The surface covered by this nanobody has three parts: a lysine-bearing helix and the loop after it near the target's N-terminus, a stretch of a central helix, and the C-terminal helix. The target is a putative pterin-4-alpha-carbinolamine dehydratase.

Target sequence: MMRLSETEITEELKKIEGWAIKDNKLHKEFQFDSFNQAFGFMTRAAMEIEKMNHHPEWFNVYNRITVDLTTHDAGGITNNDINLARILNSLV

Starting nanobody: QVQLVESGGGLVQAGGSLRLSCAASGFTVSNNDMHWYRQAPGKEREWVAAIFGRSGETHYADSVKGRFTISRDNAKNTVYLQMNSLKPEDTAVYYCNVLLPGRGISLGNYWGQGTQVTVSS

Structure prediction before any mutation:
Amino acid sequence: MMRLSETEITEELKKIEGWAIKDNKLHKEFQFDSFNQAFGFMTRAAMEIEKMNHHPEWFNVYNRITVDLTTHDAGGITNNDINLARILNSLV
Amino acid sequence: QVQLVESGGGLVQAGGSLRLSCAASGFTVSNNDMHWYRQAPGKEREWVAAIFGRSGETHYADSVKGRFTISRDNAKNTVYLQMNSLKPEDTAVYYCNVLLPGRGISLGNYWGQGTQVTVSS
Repeated sequence: MMRLSETEITEELKKIEGWAIKDNKLHKEFQFDSFNQAFGFMTRAAMEIEKMNHHPEWFNVYNRITVDLTTHDAGGITNNDINLARILNSLV
Repeated sequence: QVQLVESGGGLVQAGGSLRLSCAASGFTVSNNDMHWYRQAPGKEREWVAAIFGRSGETHYADSVKGRFTISRDNAKNTVYLQMNSLKPEDTAVYYCNVLLPGRGISLGNYWGQGTQVTVSS
């Protein structure tokens, strides 16, 4: 899996609503109406994450979920991170 | 059953215009992010444009920005790509794409059959 250039990342960000670069990772904060909705989102996401074997760094407090995506083996952002961002957006 | 059917491709002279259509069935276009991609012979599939379901925001690859416009008609459950000022390098098969929650816990990545656009110099 190859690390994307800054130019490539800028182009890919156009495909994924609400994501930005923060500390060299793809970053998005999700907010739901309730804890149950937030946890349900994480549960559905976990199933897709398991299928693709590419895991986020994520943090949940009540109805908010902060997600950071990077590919450690590549030392940066790869297409796997972009694909997971797109998956997470489709699950909202 | 989810289905995407592209149409409107053809042969056009450089500088001309075409409008592509993507008729969707089995899901609601307005609830989902819809994308156009294209693939020229011997090249990798390239993202062209998106319209976000939630916000209605549109975004374009740098290579087509200012020349192409993505839009949708929710009543017809159809997405469009208006292509103006066409160049020979726009020659490709154009595909409509959506990523949907599948039944139960699965996601599905759906593509249409594609429609050929050929731009002659």

Residues are numbered sequentially along each chain, without an antibody scheme. At the start, the binder's CDR2 and nearby framework cover target K14, K15, I16 and E17, while CDR3 reaches target M47, E48, R86, I87, S90 and L91. All structures and binding effects here are model predictions, and experiments might show otherwise.

Each design is made from the incumbent, the best sequence so far, and compared with it. Replacements come in pairs, so an outcome belongs to the pair.

## Design 1: G53S+L99K

G53S+L99K comes out far behind the starting nanobody in the prediction. Binder L99 rests against target R86, I87 and S90, while G53 has no lasting contact. The variant cannot be placed reliably on the target. A lysine beside target R86 may trade nonpolar packing for repulsion, though losing the glycine could also matter.

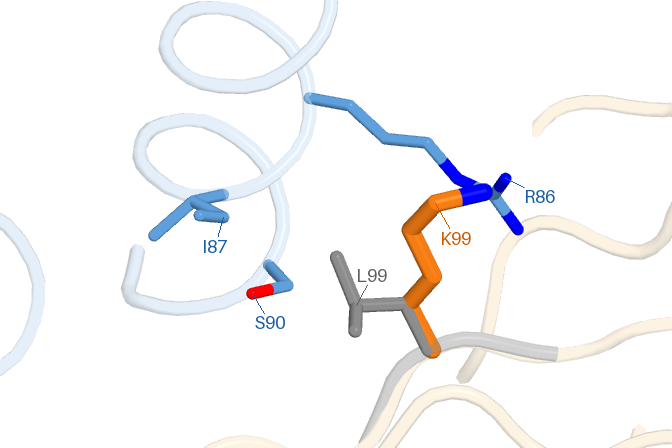
L99K overlaid on the earlier pose, with the old side chain gray, the new one orange, and target R86, I87 and S90 blue. These views use one predicted model apiece and draw its polar contacts as dashes; a bond that most other predictions lack is treated as absent in the text.

## Design 2: F52K+I105Y

The prediction puts F52K+I105Y far behind. Binder F52 lies across target K15, I16 and E17, and binder I105 meets target M47. No dependable pose emerges for the variant, perhaps because a flexible, charged lysine cannot reproduce the fit of a flat phenyl ring.

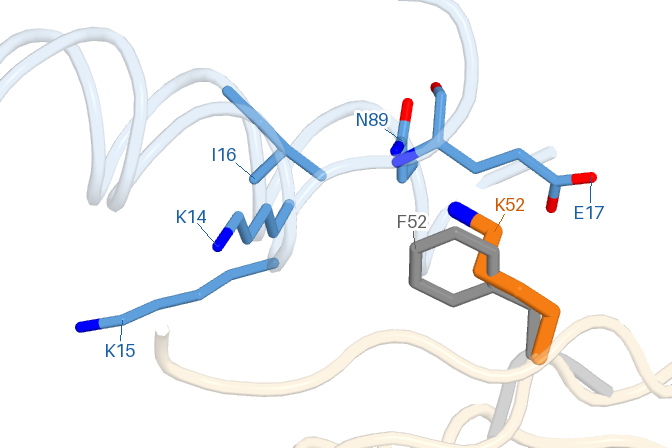
F52K superimposed on the earlier pose, near target K15, I16 and E17.

## Design 3: S55R+S106I

S55R+S106I also falls far behind. Binder S55 hydrogen-bonds to target E17, and binder S106 grazes target E48 and K51. Arginine would complement the glutamate's charge, yet the variant's placement is uncertain, suggesting that size matters at one or both positions.

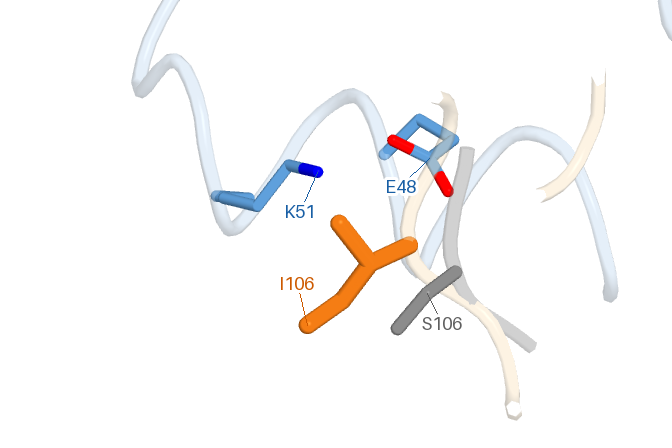
S106I beside target E48 and K51.

## Design 4: F52R+I105F

With F52R+I105F, the nanobody comes out far behind in the prediction. The residues that cover target K15 to E17 and M47 are again replaced, and again no trustworthy complex forms. Arginine's flat but charged tip may be a poor substitute for phenylalanine.

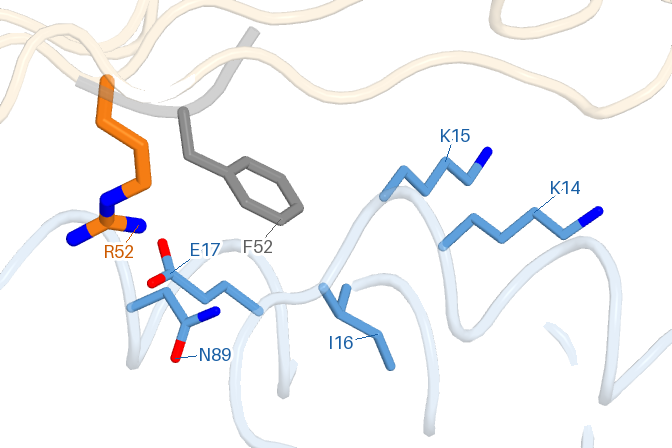
F52R near target K14 to E17 and N89.

## Design 5: H59R+G102N

H59R+G102N comes out ahead in the prediction and becomes the incumbent. Binder H59 simply leans on target K14. R59 keeps that contact and adds hydrogen bonds to the backbone of target L13 and K14. Carbonyls near a helix's end often lack partners, so a long hydrogen-bond donor plausibly suits this spot.

Binder N102 has no consistent contact at this stage. Elsewhere, binder Y60 loses its backbone bond to target K14, and binder I105 leaves target M47.

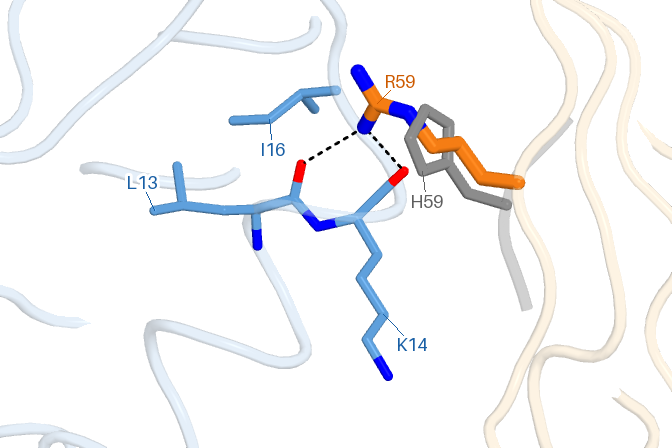
H59R beside target L13, K14 and I16.

## Design 6: F52Q+R59H

Against the new incumbent, F52Q+R59H lands far behind. It removes both the ring over target K15 to E17 and the arginine that bonds to the neighbouring backbone, leaving no reliable pose. Since the starting nanobody docks with H59, F52Q is the likelier cause of the lost placement.

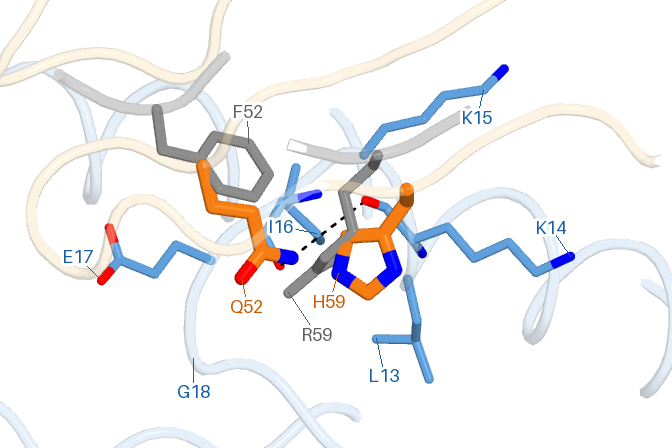
F52Q+R59H along target L13 to G18.

## Design 7: L99Y+P101L

L99Y+P101L comes out about level, and the incumbent stays. The pose shifts: of target R86, I87 and S90, binder Y99 retains only R86, while position 101 moves from target S90 and L91 to R86 and S90. Binder L107 also loses target I87. This patch seems to accommodate other large, uncharged side chains without a net gain.

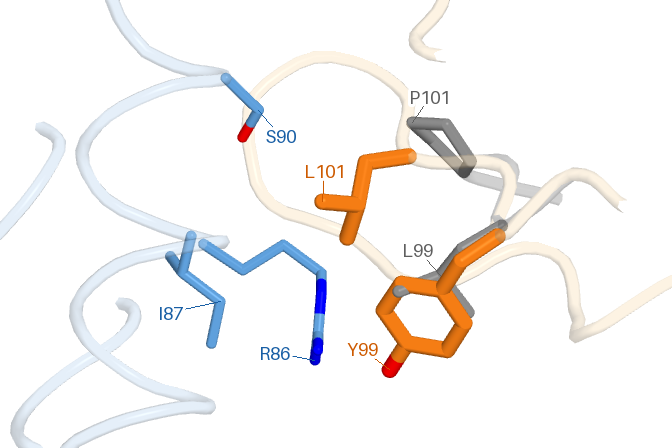
L99Y+P101L by target R86, I87 and S90, with the old binder overlaid on the new pose.

## Design 8: N32Y+L107S

The prediction places N32Y+L107S ahead, and both replacements carry forward. Binder Y32 brushes target S90, where N32 had no regular partner. Binder S107 still touches target I87 but gives up the leucine's packing and backbone hydrogen bond with target E48. These contacts do not explain the gain, although a small polar residue may sit more comfortably near a glutamate.

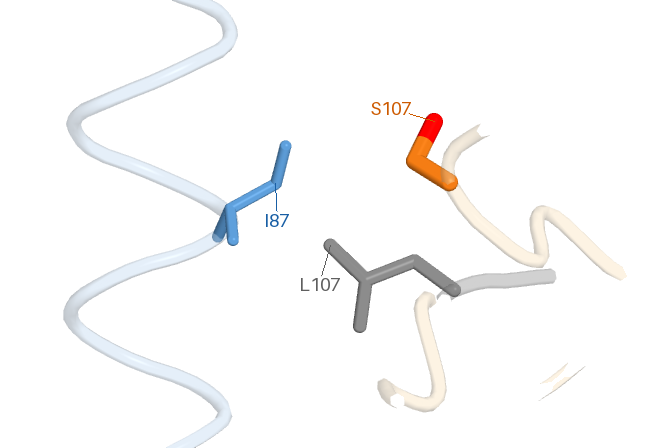
L107S beside target I87, with the old binder superimposed on the new pose.

## Design 9: R59E+G104L

R59E+G104L comes out behind. Glutamate cannot donate the arginine's hydrogen bonds to the target backbone and only skims K14, which probably contributes. Binder L104 loses the glycine's faint contact with target K51. In addition, binder F52 slips off target I16, and binder K65 approaches the similarly charged target K14.

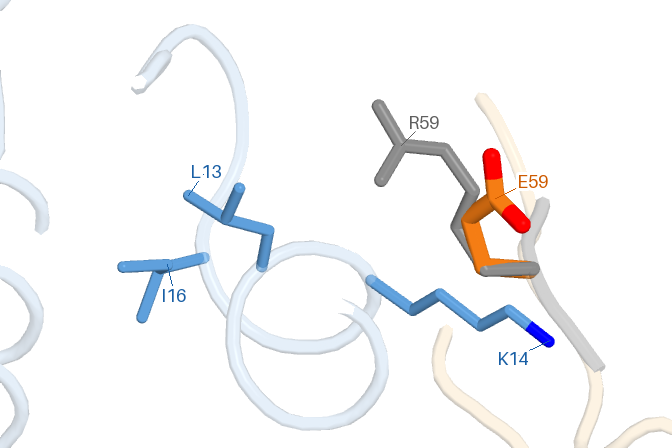
R59E near target L13, K14 and I16.

## Design 10: R59Y+I105G

R59Y+I105G finishes far behind in the prediction. Binder Y59 lies against target K14 without the backbone hydrogen bonds, so packing alone appears insufficient there. Binder G105 loses only a glancing contact with target K51, but glycine may also loosen CDR3.

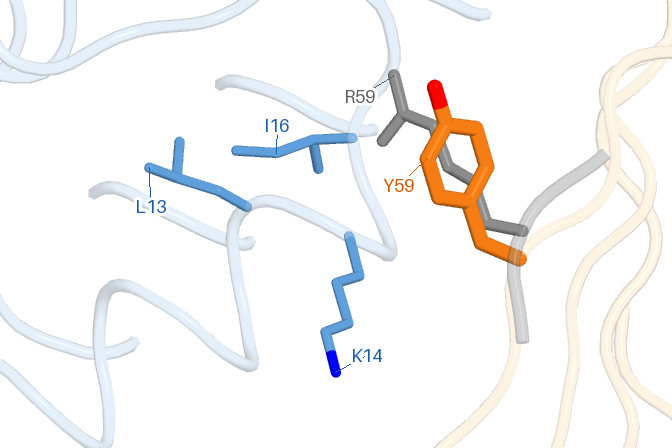
R59Y beside target L13, K14 and I16.

## Design 11: I105Y+N109D

I105Y+N109D comes out ahead and takes over as the incumbent. Where binder N109 hardly reaches target R86, D109 forms a salt bridge with it. That charge pairing is the likeliest explanation, though it is not tested alone. Binder Y105 has no persistent contact, whereas I105 grazed target K51. Its acceptance here hints that F52K was the main problem in design 2.

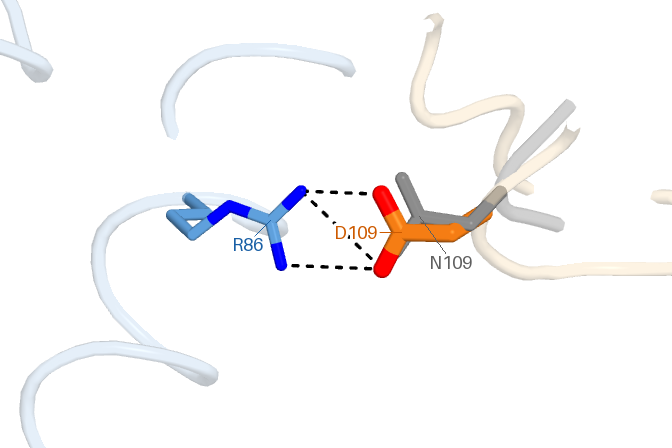
N109D beside target R86.

## Design 12: F52N+S55R

The prediction leaves F52N+S55R far behind. Both original residues engage target E17, F52 by packing and S55 by a hydrogen bond. The variant has no credible pose from which to read new contacts, but the result fits a need for both residues along this target loop.

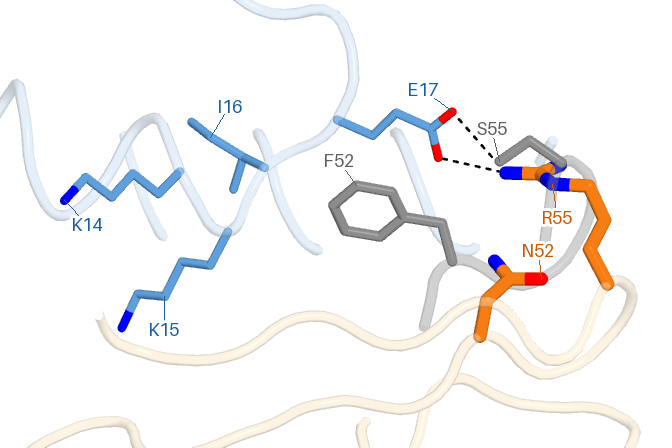
F52N+S55R near target K14 to E17.

## Design 13: R59H+N102G

R59H+N102G, the reverse of design 5, comes out far behind. Binder H59 only brushes target K14, without the arginine's backbone bonds. Position 102 now has something to lose too: in the incumbent, N102 hydrogen-bonds to the backbone of target R44 and, through its own side chain and backbone, to target E48.

Glycine leaves just a light touch on E48, and binder G104 loses its backbone bond to target K51. Both reversions probably cost something, and N102 shows that a residue's role can change as its neighbours do.

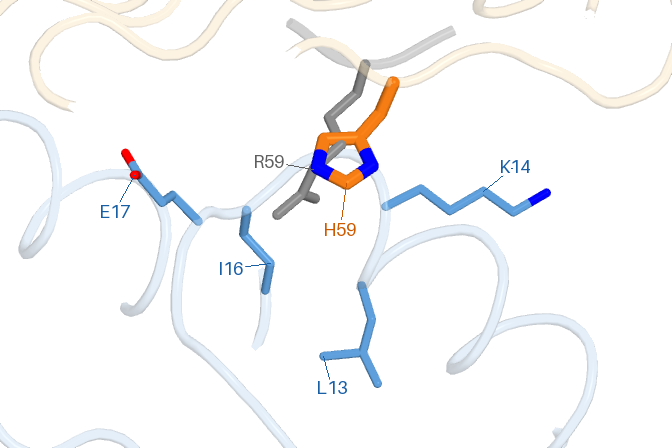
R59H by target L13, K14, I16 and E17.

## Design 14: S55Y+P101N

S55Y+P101N ends up far behind in the prediction. In the incumbent, S55 bonds to target E17 and P101 sits on target S90 and L91, whereas the variant's position is unresolved. Tyrosine may crowd E17, and asparagine would give up proline's rigidity and nonpolar surface.

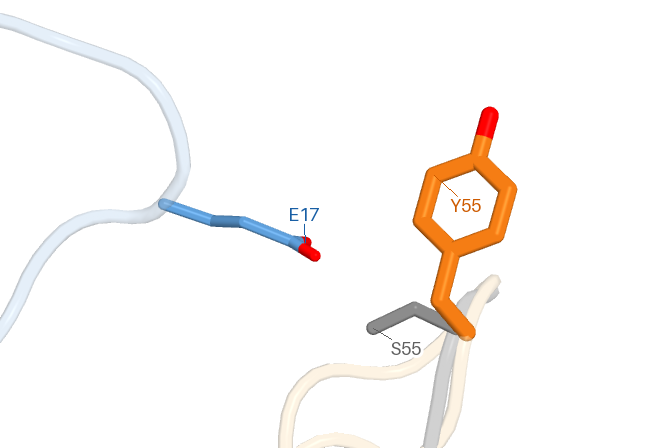
S55Y overlaid on the earlier pose, beside target E17.

## Design 15: F52W+R103T

With F52W+R103T, the design falls far behind. Binder W52 still covers target K15 to E17, but binder H35 loses target K15 and binder R59 loses its bonds to the target backbone. The larger ring may displace its neighbours. In CDR3, T103 drops a marginal contact with target E48, and a new backbone bond from binder Y105 to target K51 evidently does not compensate.

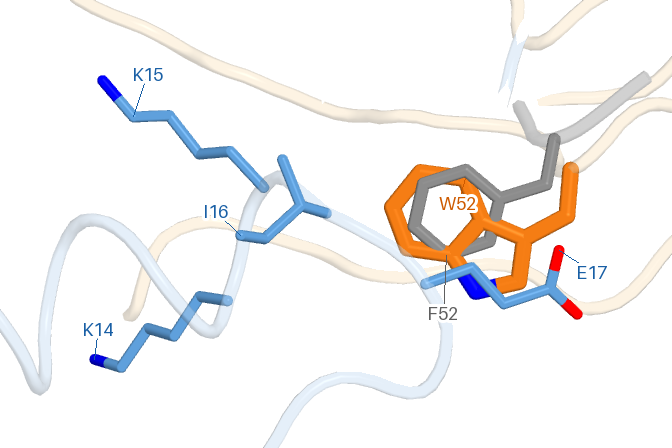
F52W against target K14 to E17.

## Design 16: F52Y+S107L

F52Y+S107L comes out far behind. Binder Y52 bonds to the backbone of target K14 and keeps E17, but no longer rests on K15 or I16. Binder R59 loses its backbone bonds, so the added hydroxyl may compete with it.

Binder S107, which by now hydrogen-bonds to target E48 and K51, gives way to a leucine that lies on E48 and I87 and bonds to E48 through its backbone. Binder N102 loses its own backbone bond to E48, while binder N97 gains a hydrogen bond to target R86.

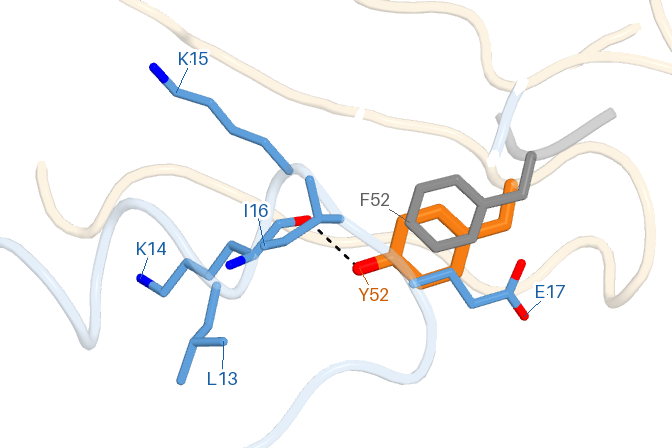
F52Y along target L13 to E17.

## Design 17: S55T+L99A

The prediction puts S55T+L99A far behind. Binder T55 keeps the hydrogen bond to target E17 and adds packing, which directs suspicion to L99A. Alanine is too short to cover target R86 and I87 as leucine does, and merely skims R86 and S90. Hydrogen bonds from binder G104 to target K51 and binder S107 to target E48 also disappear.

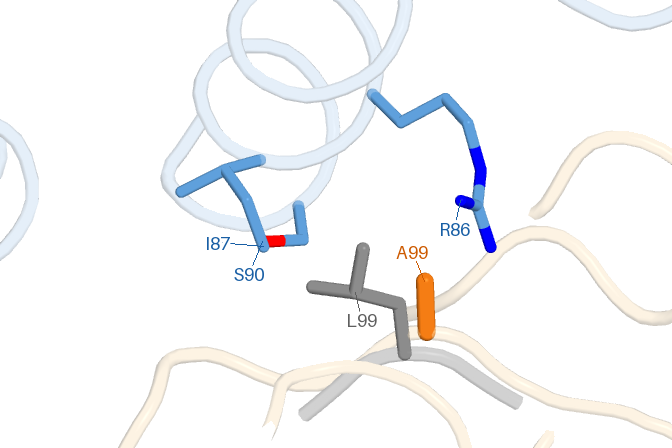
L99A near target R86, I87 and S90.

## Design 18: R59L+D109I

R59L+D109I trails far behind the incumbent. Binder L59 touches target K14 but cannot bond to the backbone, and binder I109 trades the salt bridge for a slight contact with target R86. Both sites appear to favor polar partners.

Binder W47 and F52 also lose target K14 and I16, respectively. Binder N97 gains a bond to R86 and binder D62 is no longer near the acidic target E11, apparently without making up the loss.

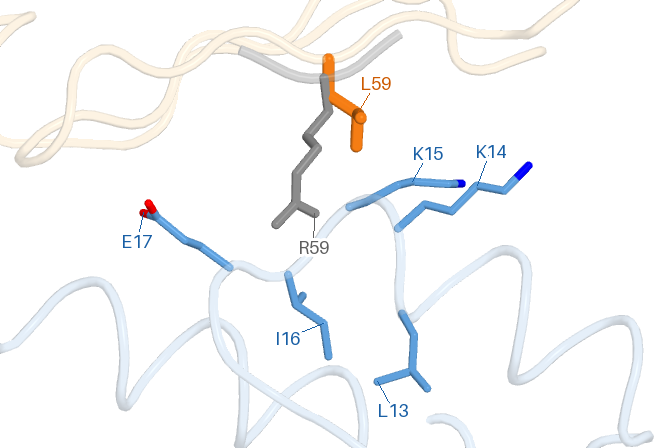
R59L along target L13 to E17.

## Design 19: D33E+R54I

D33E+R54I comes out far behind in the prediction. Binder E33 gains a hydrogen bond to target N89 but, like D33, remains near the negative charge of target E17. Binder I54 loses the arginine's bond to the backbone of target V92. The bonds from binder G104 to target K51 and binder S107 to target E48 go as well, and together these losses may outweigh the new contact.

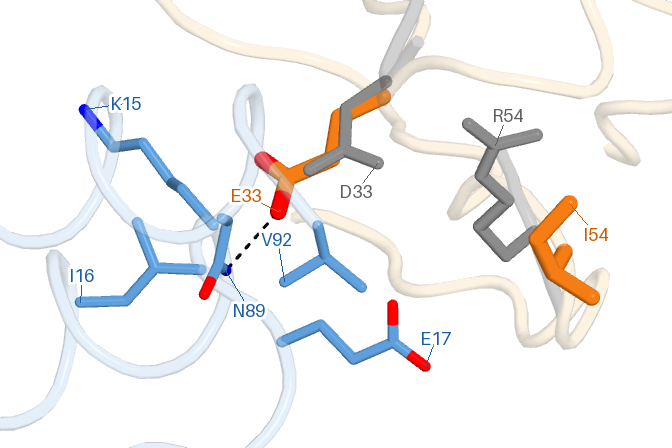
D33E+R54I near target E17, N89 and V92.

## The resulting nanobody

Design 11 is the best overall, far ahead of the start in the prediction and with a confidently modelled interface. It carries N32Y+H59R+G102N+I105Y+L107S+N109D.

Final sequence: QVQLVESGGGLVQAGGSLRLSCAASGFTVSNYDMHWYRQAPGKEREWVAAIFGRSGETRYADSVKGRFTISRDNAKNTVYLQMNSLKPEDTAVYYCNVLLPNRGYSSGDYWGQGTQVTVSS

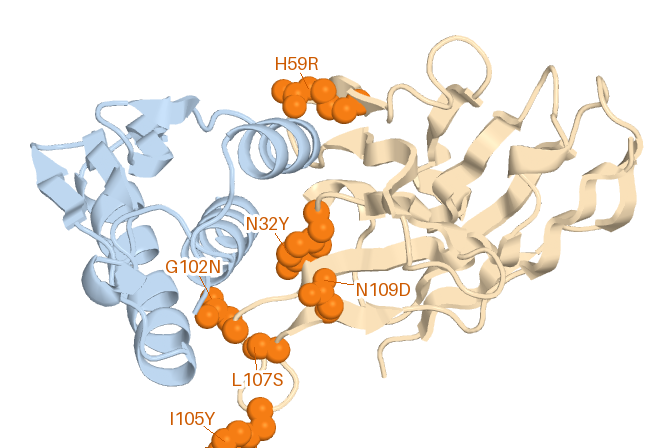
The final complex, with the target pale blue, the binder pale orange, and side chains that differ from the start as orange spheres.

## What this target wants

Along target L13 to E17, the predictions favor phenylalanine at binder position 52, a small hydrogen-bonding residue at 55, and arginine at 59 to reach the backbone. Binder H35 and W47 add packing against the target's lysines, binder D62 pairs with target K14, and binder R54 reaches the target's terminal V92.

On the C-terminal helix, they favor a sizeable uncharged side chain such as leucine at binder position 99, a nonpolar residue such as proline at 101, and aspartate at 109 opposite target R86. Around target R44, E48 and K51, they favor small hydrogen-bonding partners: binder N102, S107 and the backbone of G104.

The predictions disfavor designs that replace binder F52, even with another aromatic residue, remove R59, put bulk at 55, or shrink or charge position 99. Because every replacement comes with a partner, these preferences remain inferences, firmest at positions 52 and 59, where many different pairs point the same way.